Q: The target is an alpha/beta hydrolase from Actinomyces.

Target sequence: MALELWYPAFSLTDTIHALFDSPQEAPETYTFGKVSLGRVYAEDIWDHDPYADMPHYPSPVLIVHGAKDGSVPLSYSQRAAQSFPDAELIVLPEAGHGFSGADWDLAAGSTIAHLQRLGLIAA

Starting minibinder: SYFDKYNGIKPAAKAEKYGYKNALAFPLFEDGFLKAAVVYLDENGNPRMEKVEDEDIAKDILGL

The two are predicted to dock like this:
């Protein structure tokens, strides 16, 4: 098994904590952009720390993240790369959140190469 | 593990009906939109990767 993580949203718990003092203070519904979320979502993730699980993940991880990502700051993926035992971080210096054009090609090529090195797809 | 269950790249047999042979897929989350990345083999056996922008198709491919 492997993880291929593109701009992973490890910032979500911090974002929810910045918006509310407790999960019960979240409205029944609220939005991030076009996504409608609810109090149940805030309650589900309030005490979840994704970084706590990372040191125990035994399989290889590739993280690809844009340095100019305004939705999920790069620092969350930098921390993840230090937390996973076997992680590679590829930073795309001009990319924001979501990849297109040359940034997509770099991310895709890196992802395919990672899978090939692991024997999960043919070389 | 939690990461394998929710984030791991996985076989996507349903992707074949959309033209992706021998596909693997993983989710992409873009500002509240669910999309998918699909890794597949073309007719020459070369690996390729495409983004599925349509949320209904992405959900189907990911088994959601």
């Amino acid at each position: 098994m492997a993880l291929e993580l593109w701009y992973p949203a490890f910032s979500l718990t911090d974002t929810i904590h910045a918006l509310f003092d407790s999960p019960q203070e979240a409205p029944e519904t609220y939005t991030f952009g076009k996504v409608s979320l609810g109090r149940v979502y805030a309650e589900d993730i309030w005490d979840h720390d994704p970084y706590a699980d990372m040191p125990h993940y035994p399989s290889p991880v590739l993280i690809v993240h844009g340095a100019k990502d305004g939705s999920v700051p790069l620092s969350y993926s930098q921390r993840a790369a230090q937390s996973f035992p076997d992680a590679e971080l590829i930073v795309l210096p001009e990319a924001g959140h979501g990849f297109s054009g040359a940034d997509w090609d770099l991310a895709a090529g890196s992802t395919i190469a990672h899978l090939q090195r692991l024997g999960l797809i043919a070389a | 593990s939690y990461f394998d269950k929710y984030n791991g790249i996985k076989p996507a047999a349903k992707a074949e009906k959309y033209g992706y042979k021998n596909a693997l897929a993983f989710p992409l989350f873009e500002d509240g939109f669910l999309k998918a990345a699909v890794v597949y083999l073309d007719e020459n056996g070369n690996p390729r990767m495409e983004k599925v922008e349509d949320e209904d198709i992405a959900k189907d491919i990911l088994g959601l």

A: All structures and binding effects here are predictions drawn from modelled interfaces, not measurements.

Q: Take M49I+E50D. On the binder's third strand, M49 lies against the target's W6, A108 and T111, while E50 grazes W104. Does this variant show enhanced predicted affinity over the start?

A: Yes, enhanced, and it becomes the baseline. I49 keeps those contacts, adds the target's W104 and I112, and forms a backbone hydrogen bond to W104. D50 stays peripheral. Branched, strand-friendly isoleucine probably fits this hydrophobic patch better, though the mutations aren't separated.

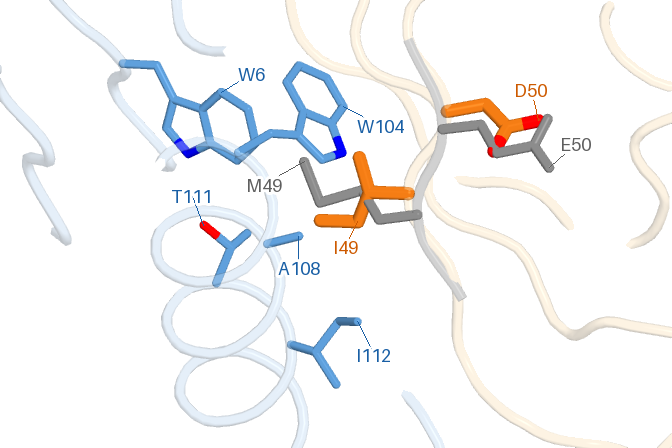
M49I+E50D, with old side chains gray, new ones orange, and the target's W6, W104, A108, T111 and I112 blue. Throughout, dashed lines are the polar contacts of just the one model drawn; the description keeps to bonds found in a majority of the models.

Q: Binder L41, on the second strand, has no lasting contact with the target. Does L41E leave predicted binding unchanged?

A: Yes, essentially, so the baseline stays. Glutamate doesn't engage the target either, which likely explains why the charge is tolerated.

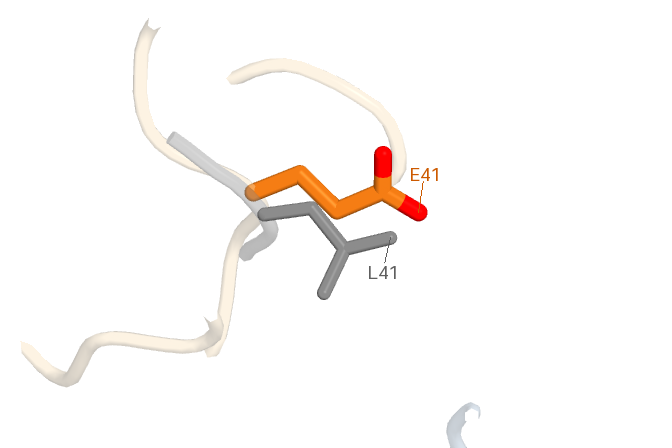
L41E, with no target residue near enough to draw.

Q: In the binder's first strand, F26 rests on the target's E4, W6 and T111, and F29's backbone hydrogen-bonds to H97. Helical E55 brushes the target's V35. Is F26W+F29Y+E55D predicted to be the better binder?

A: No, predicted far worse. W26 and Y29 keep the same partners and D55 is out of contact, but binder I9 loses a backbone bond to target A2. Bulkier rings may shift the fit, though no single mutation can be blamed.

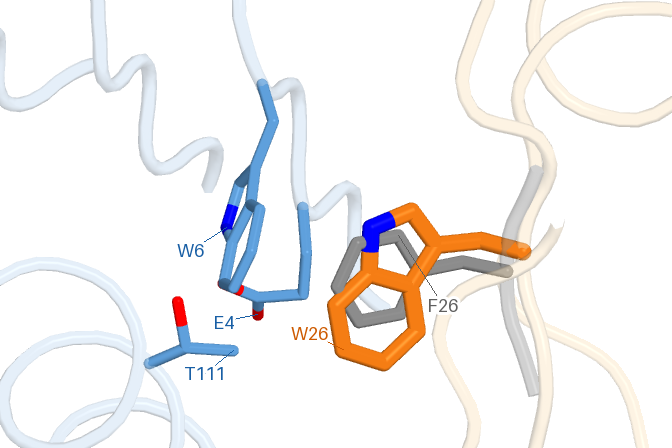
F26W beside the target's E4, W6 and T111.

Q: Binder I49 sits among the target's W6, W104, A108, T111 and I112. Does I49T enhance predicted affinity over the baseline?

A: No, it is greatly diminished, and the complex can't be modelled reliably. Threonine is also branched, but smaller and polar, so this patch probably needs hydrophobic bulk.

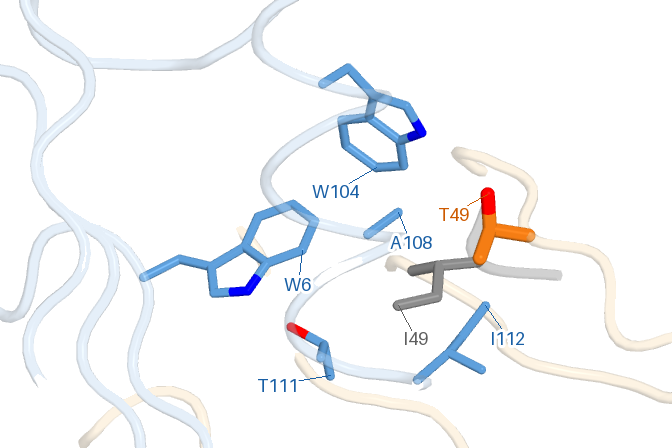
I49T with the target's W6, W104, A108, T111 and I112.

Q: The binder's loop residue G8 just grazes the target's A2 and L3. Does G8K leave modelled binding unchanged?

A: Yes, about unchanged, and it isn't kept. Lysine also skims the target's M1 and Y57, apparently without gripping anything.

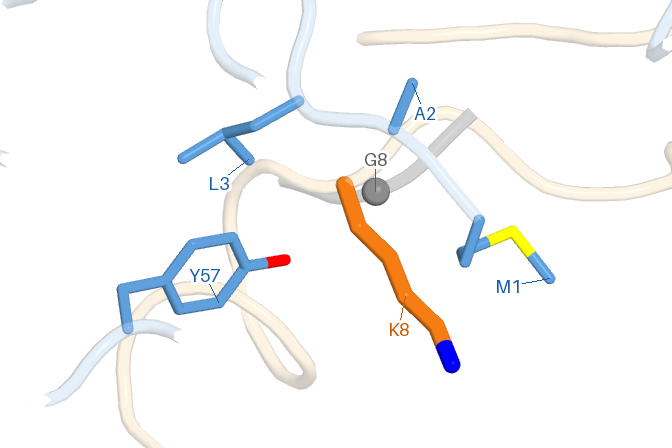
G8K near the target's M1, A2, L3 and Y57.

Q: What about F29Y+P47I+E55W? Binder F29 bonds to target H97, third-strand P47 touches I112, and E55 brushes V35. Is this predicted to bind better?

A: No, far worse. Y29 now lies against the target's L5 and P8 and pairs backbones with W6. I47 still meets I112, and W55 is out of contact. The binder seems to sit differently. Both designs containing F29Y fare badly, but neither isolates it.

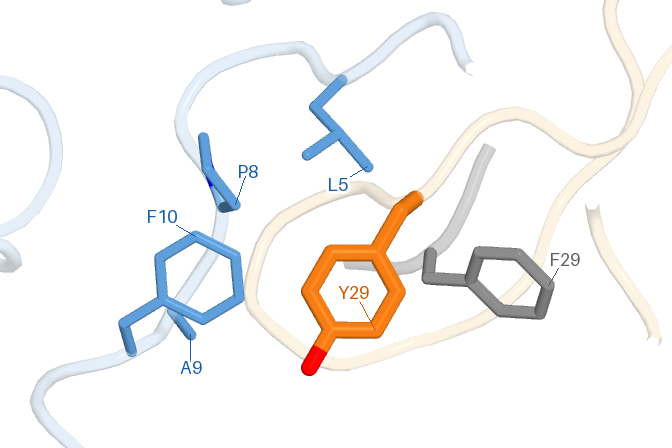
F29Y, with the old binder overlaid on the new pose, near the target's L5, P8, A9 and F10.

Q: First-strand L28 contacts the target's W6, Y7 and W104, while the binder's G32 and R48 only skim its surface. Does L28Q+G32S+R48K enhance predicted affinity?

A: No, it is sharply diminished, with no trustworthy bound arrangement. A polar amide among those aromatic rings is the likeliest cause, though the other mutations may contribute.

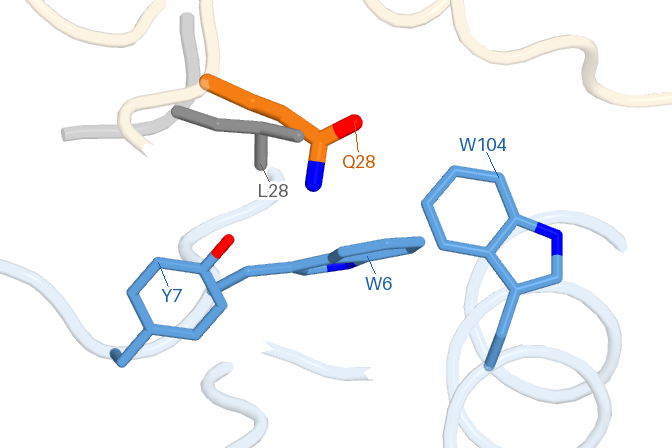
L28Q with the target's W6, Y7 and W104.

Q: L28V+F33N alters that same leucine and second-strand F33, which leans on the target's G33 and K34. Is predicted binding unchanged?

A: Yes, roughly, so the baseline holds. V28 keeps the target's W6 and Y7 but loses W104, and N33 only grazes K34. This suggests that a smaller hydrophobe suffices at 28 and the ring at 33 is dispensable.

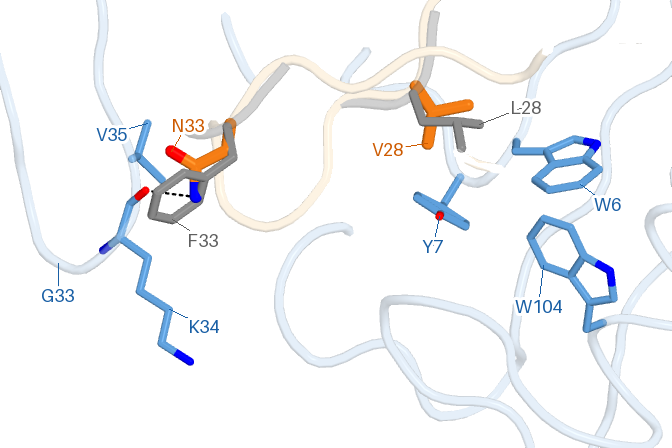
L28V+F33N with the target's W6, Y7, G33, K34, V35 and W104.

Q: The binder's loop residue G32 lightly touches the target's F32 and V35. Is G32Q predicted to be the better binder?

A: No, comparable, and it isn't adopted. Q32 and neighboring D31 gain backbone hydrogen bonds to the target's K34 and V35. The contacts don't explain why that brings no gain.

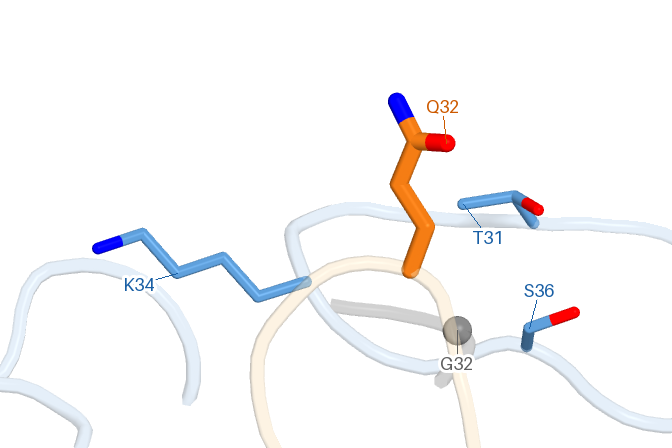
G32Q, with the old binder overlaid on the new pose, near the target's T31, K34 and S36.

Q: Third-strand K51 lies against the target's W104. Does K51L enhance predicted affinity?

A: No, it falls steeply. Leucine still touches W104, but binder E30 loses target Y7, and I49 loses its bond to W104. Lysine can lay a long chain and a positive charge against a tryptophan ring, which may help seat the sheet.

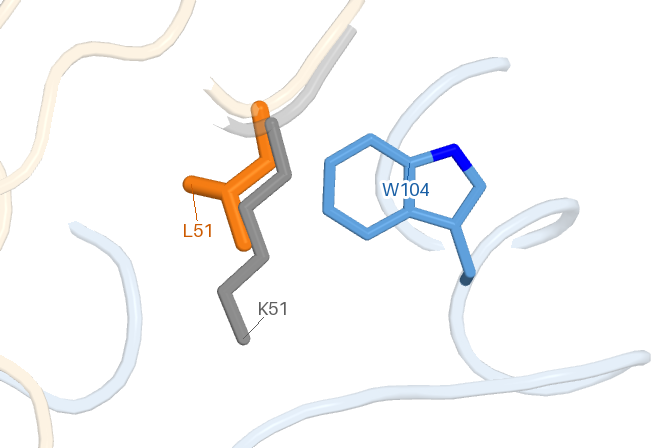
K51L beside the target's W104.

Q: In the binder's opening loop, D4 touches the target's M1 and hydrogen-bonds to Y57. I9 pairs backbones with target A2 and contacts E4 and L115. Does D4W+I9M leave computed binding unchanged?

A: Yes, about the same, so neither is kept. W4 merely brushes the target's D53, while M9 retains the backbone bond, E4 and L115. Aspartate's hydrogen bond appears expendable.

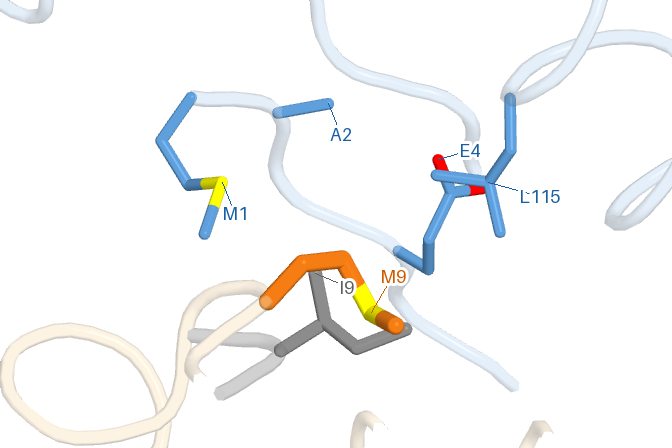
I9M with the target's M1, A2, E4 and L115.

Q: D4N+K51E changes that aspartate by the target's Y57 and the lysine on W104. Is it predicted to bind better?

A: No, worse. N4 keeps the Y57 bond and E51 even hydrogen-bonds to W104, but the binder's first strand loses contacts with the target's Y7 and H97. That echoes K51L, so losing lysine is the likelier cause.

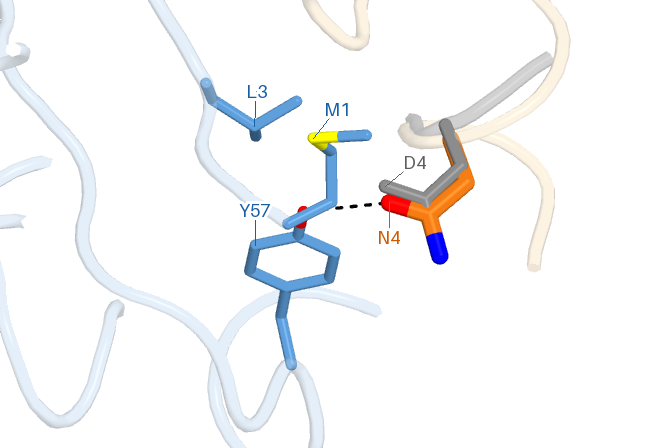
D4N near the target's M1, L3 and Y57.

Q: Binder A13, in the first helix, and G63, near the C-terminus, are off the interface, while F33 leans on the target's G33 and K34. Does A13K+F33I+G63D enhance predicted affinity?

A: Yes, enhanced, and this is the new baseline. None of the new residues holds a contact with the target, so contacts don't explain the gain. An effect on the binder's own fold is possible.

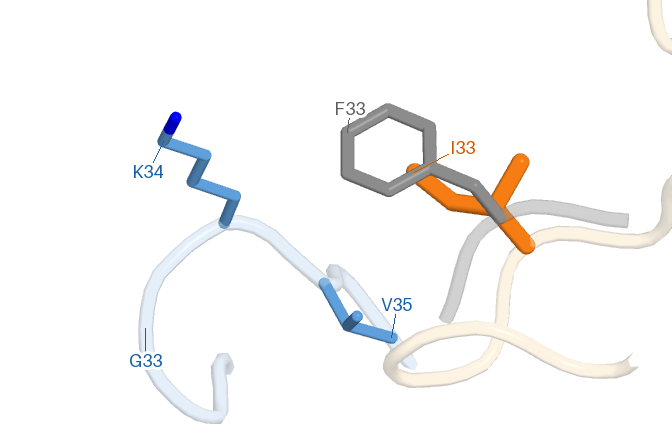
F33I near the target's G33, K34 and V35.

Q: Binder E30 hydrogen-bonds to target Y7, D31 bonds to S71 and H97, and I49 fills the patch by W6 and W104. Does E30L+D31W+I49F leave predicted binding unchanged?

A: No, it goes far down. L30 and W31 touch several target residues but lack those hydrogen bonds, and F49 keeps its neighbors without the bond to W104. Lost polar pairing or crowding could each be responsible.

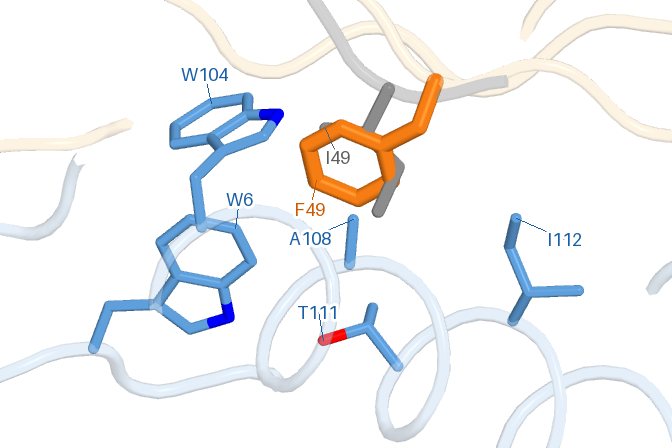
I49F among the target's W6, W104, A108, T111 and I112.

Q: With the binder's loop residue D31 bonded to the target's S71 and H97, and P47 touching I112, is D31N+P47V predicted to be better?

A: No, worse. N31 keeps both bonds and adds target K34, while V47 adds I121. Losing a negative charge near K34, or proline's rigidity, might matter, but the contacts don't settle it.

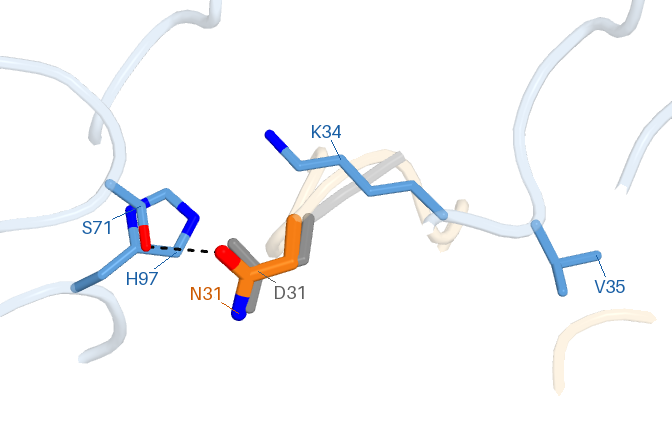
D31N with the target's K34, V35, S71 and H97.

Q: Binder D4 bonds to target Y57, and first-strand E30 to Y7. Does D4S+E30F enhance modelled affinity?

A: No, it is diminished. S4 is out of contact, F30 lies against the target's H97 and G98, and binder L28 also loses Y7. Since D4 was replaceable earlier, glutamate's lost hydrogen bond is the stronger suspect.

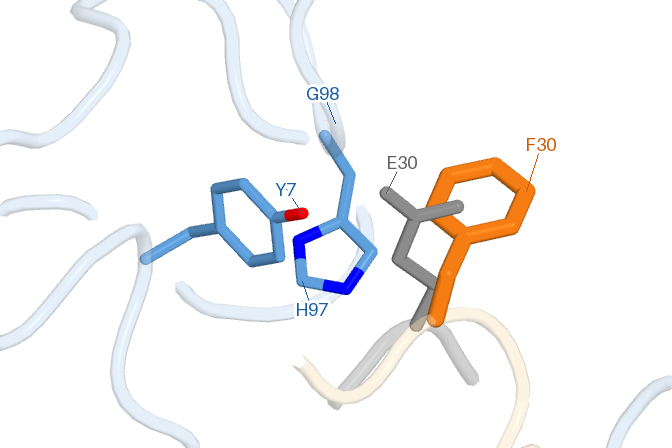
E30F near the target's Y7, H97 and G98.

Q: Binder F26 spans the target's E4, W6 and T111. Does F26I leave predicted binding unchanged?

A: No, it drops heavily. Isoleucine reaches only E4, and binder I9 loses its backbone bond to target A2. With the tryptophan design also poor, phenylalanine's size and flat shape seem well matched here.

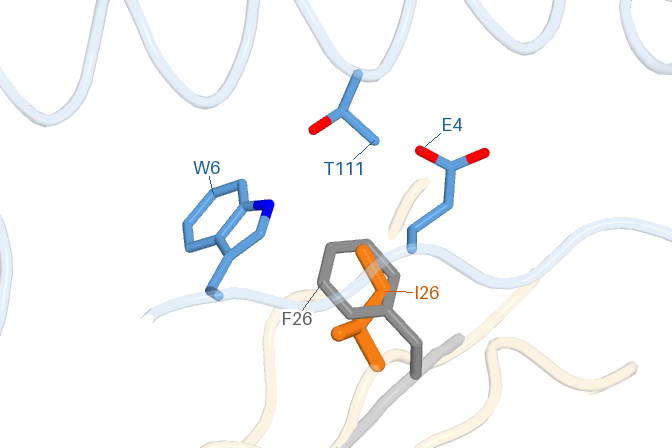
F26I with the target's E4, W6 and T111.

Q: Y2, at the binder's N-terminus, rests against the target's H48. Is Y2S predicted to be the better binder?

A: Yes, predicted better, and it becomes the baseline. S2 forms a backbone hydrogen bond with H48. Binder Y6 now contacts the target's L5 and P8 and bonds to A9's backbone, while D4 lets go of M1 and Y57. The small residue probably lets the loop settle differently.

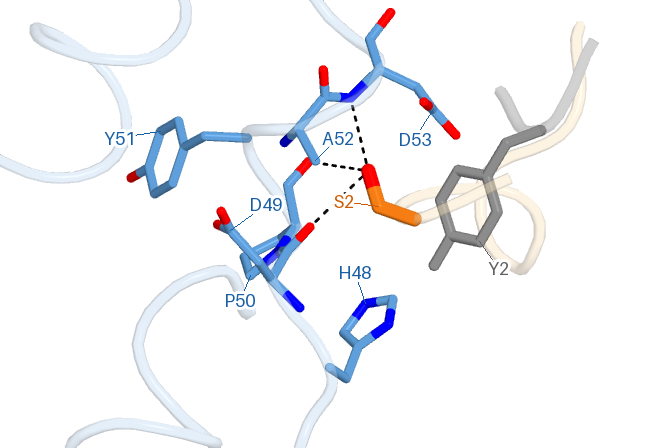
Y2S, with the old binder overlaid on the new pose, beside target residues H48 through D53.

Q: Binder S2 bonds to target H48, loop residue N7 grazes L3, and helical D60 is off the interface. Does S2Y+N7F+D60E enhance predicted affinity?

A: No, it is diminished, so the baseline stands. Y2 returns to the target's H48, F7 meets L5 and F10, and E60 touches nothing. Binder Y6 loses its new contacts, consistent with tyrosine at 2 restoring the earlier loop arrangement.

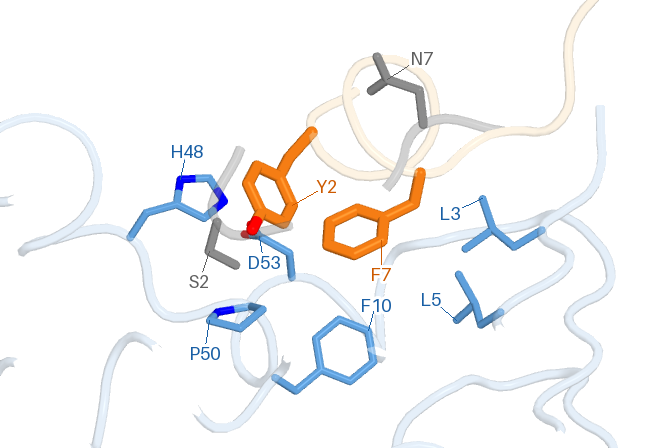
S2Y+N7F, with the old binder overlaid on the new pose, near the target's L3, L5, F10, H48, P50 and D53.

Q: Which design is best overall?

A: The one carrying Y2S+A13K+F33I+M49I+E50D+G63D. It is predicted to bind far better than the start, with a confidently modelled interface.

Final sequence: SSFDKYNGIKPAKKAEKYGYKNALAFPLFEDGILKAAVVYLDENGNPRIDKVEDEDIAKDILDL

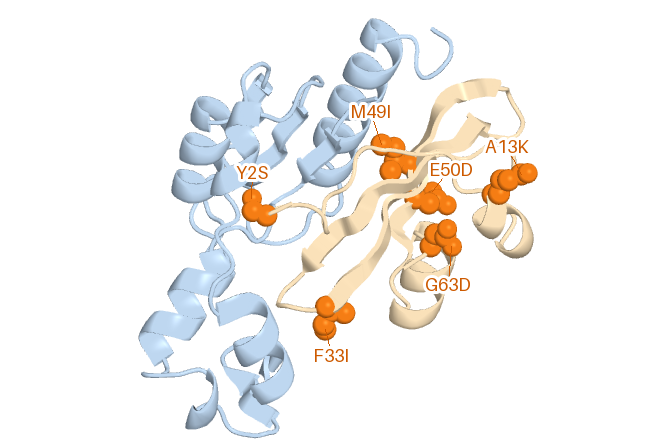
The final complex, with the target pale blue, the binder pale orange, and side chains that differ from the start as orange spheres.

Q: What does this target want from a binder?

A: The predictions favor a sheet that covers the target's W6, W104 and neighboring helix with well-fitted hydrophobes: phenylalanine at binder position 26, isoleucine at 49, and leucine or valine at 28. Binder V39 and P47 extend that cover to the target's L115 and I112. At the edges, they favor lysine at 51 against W104, glutamate at 30 bonding to Y7, and aspartate at 31 near S71 and H97, though only the lysine is tested alone.

In the binder's opening loop, they favor a small serine at 2, with Y6 against the target's L5, P8 and F10, F3 against M54, Y57 and F84, and a hydrophobe at 9 beside L115. Binder positions 8 and 41 tolerate charge.

They disfavor shrinking the ring at 26, making 49 polar, or replacing K51. Less certainly, they disfavor larger rings at 26 or 49, a polar residue at 28, tyrosine at 29, and hydrophobes at 30. Extra contacts alone don't reliably improve predicted binding.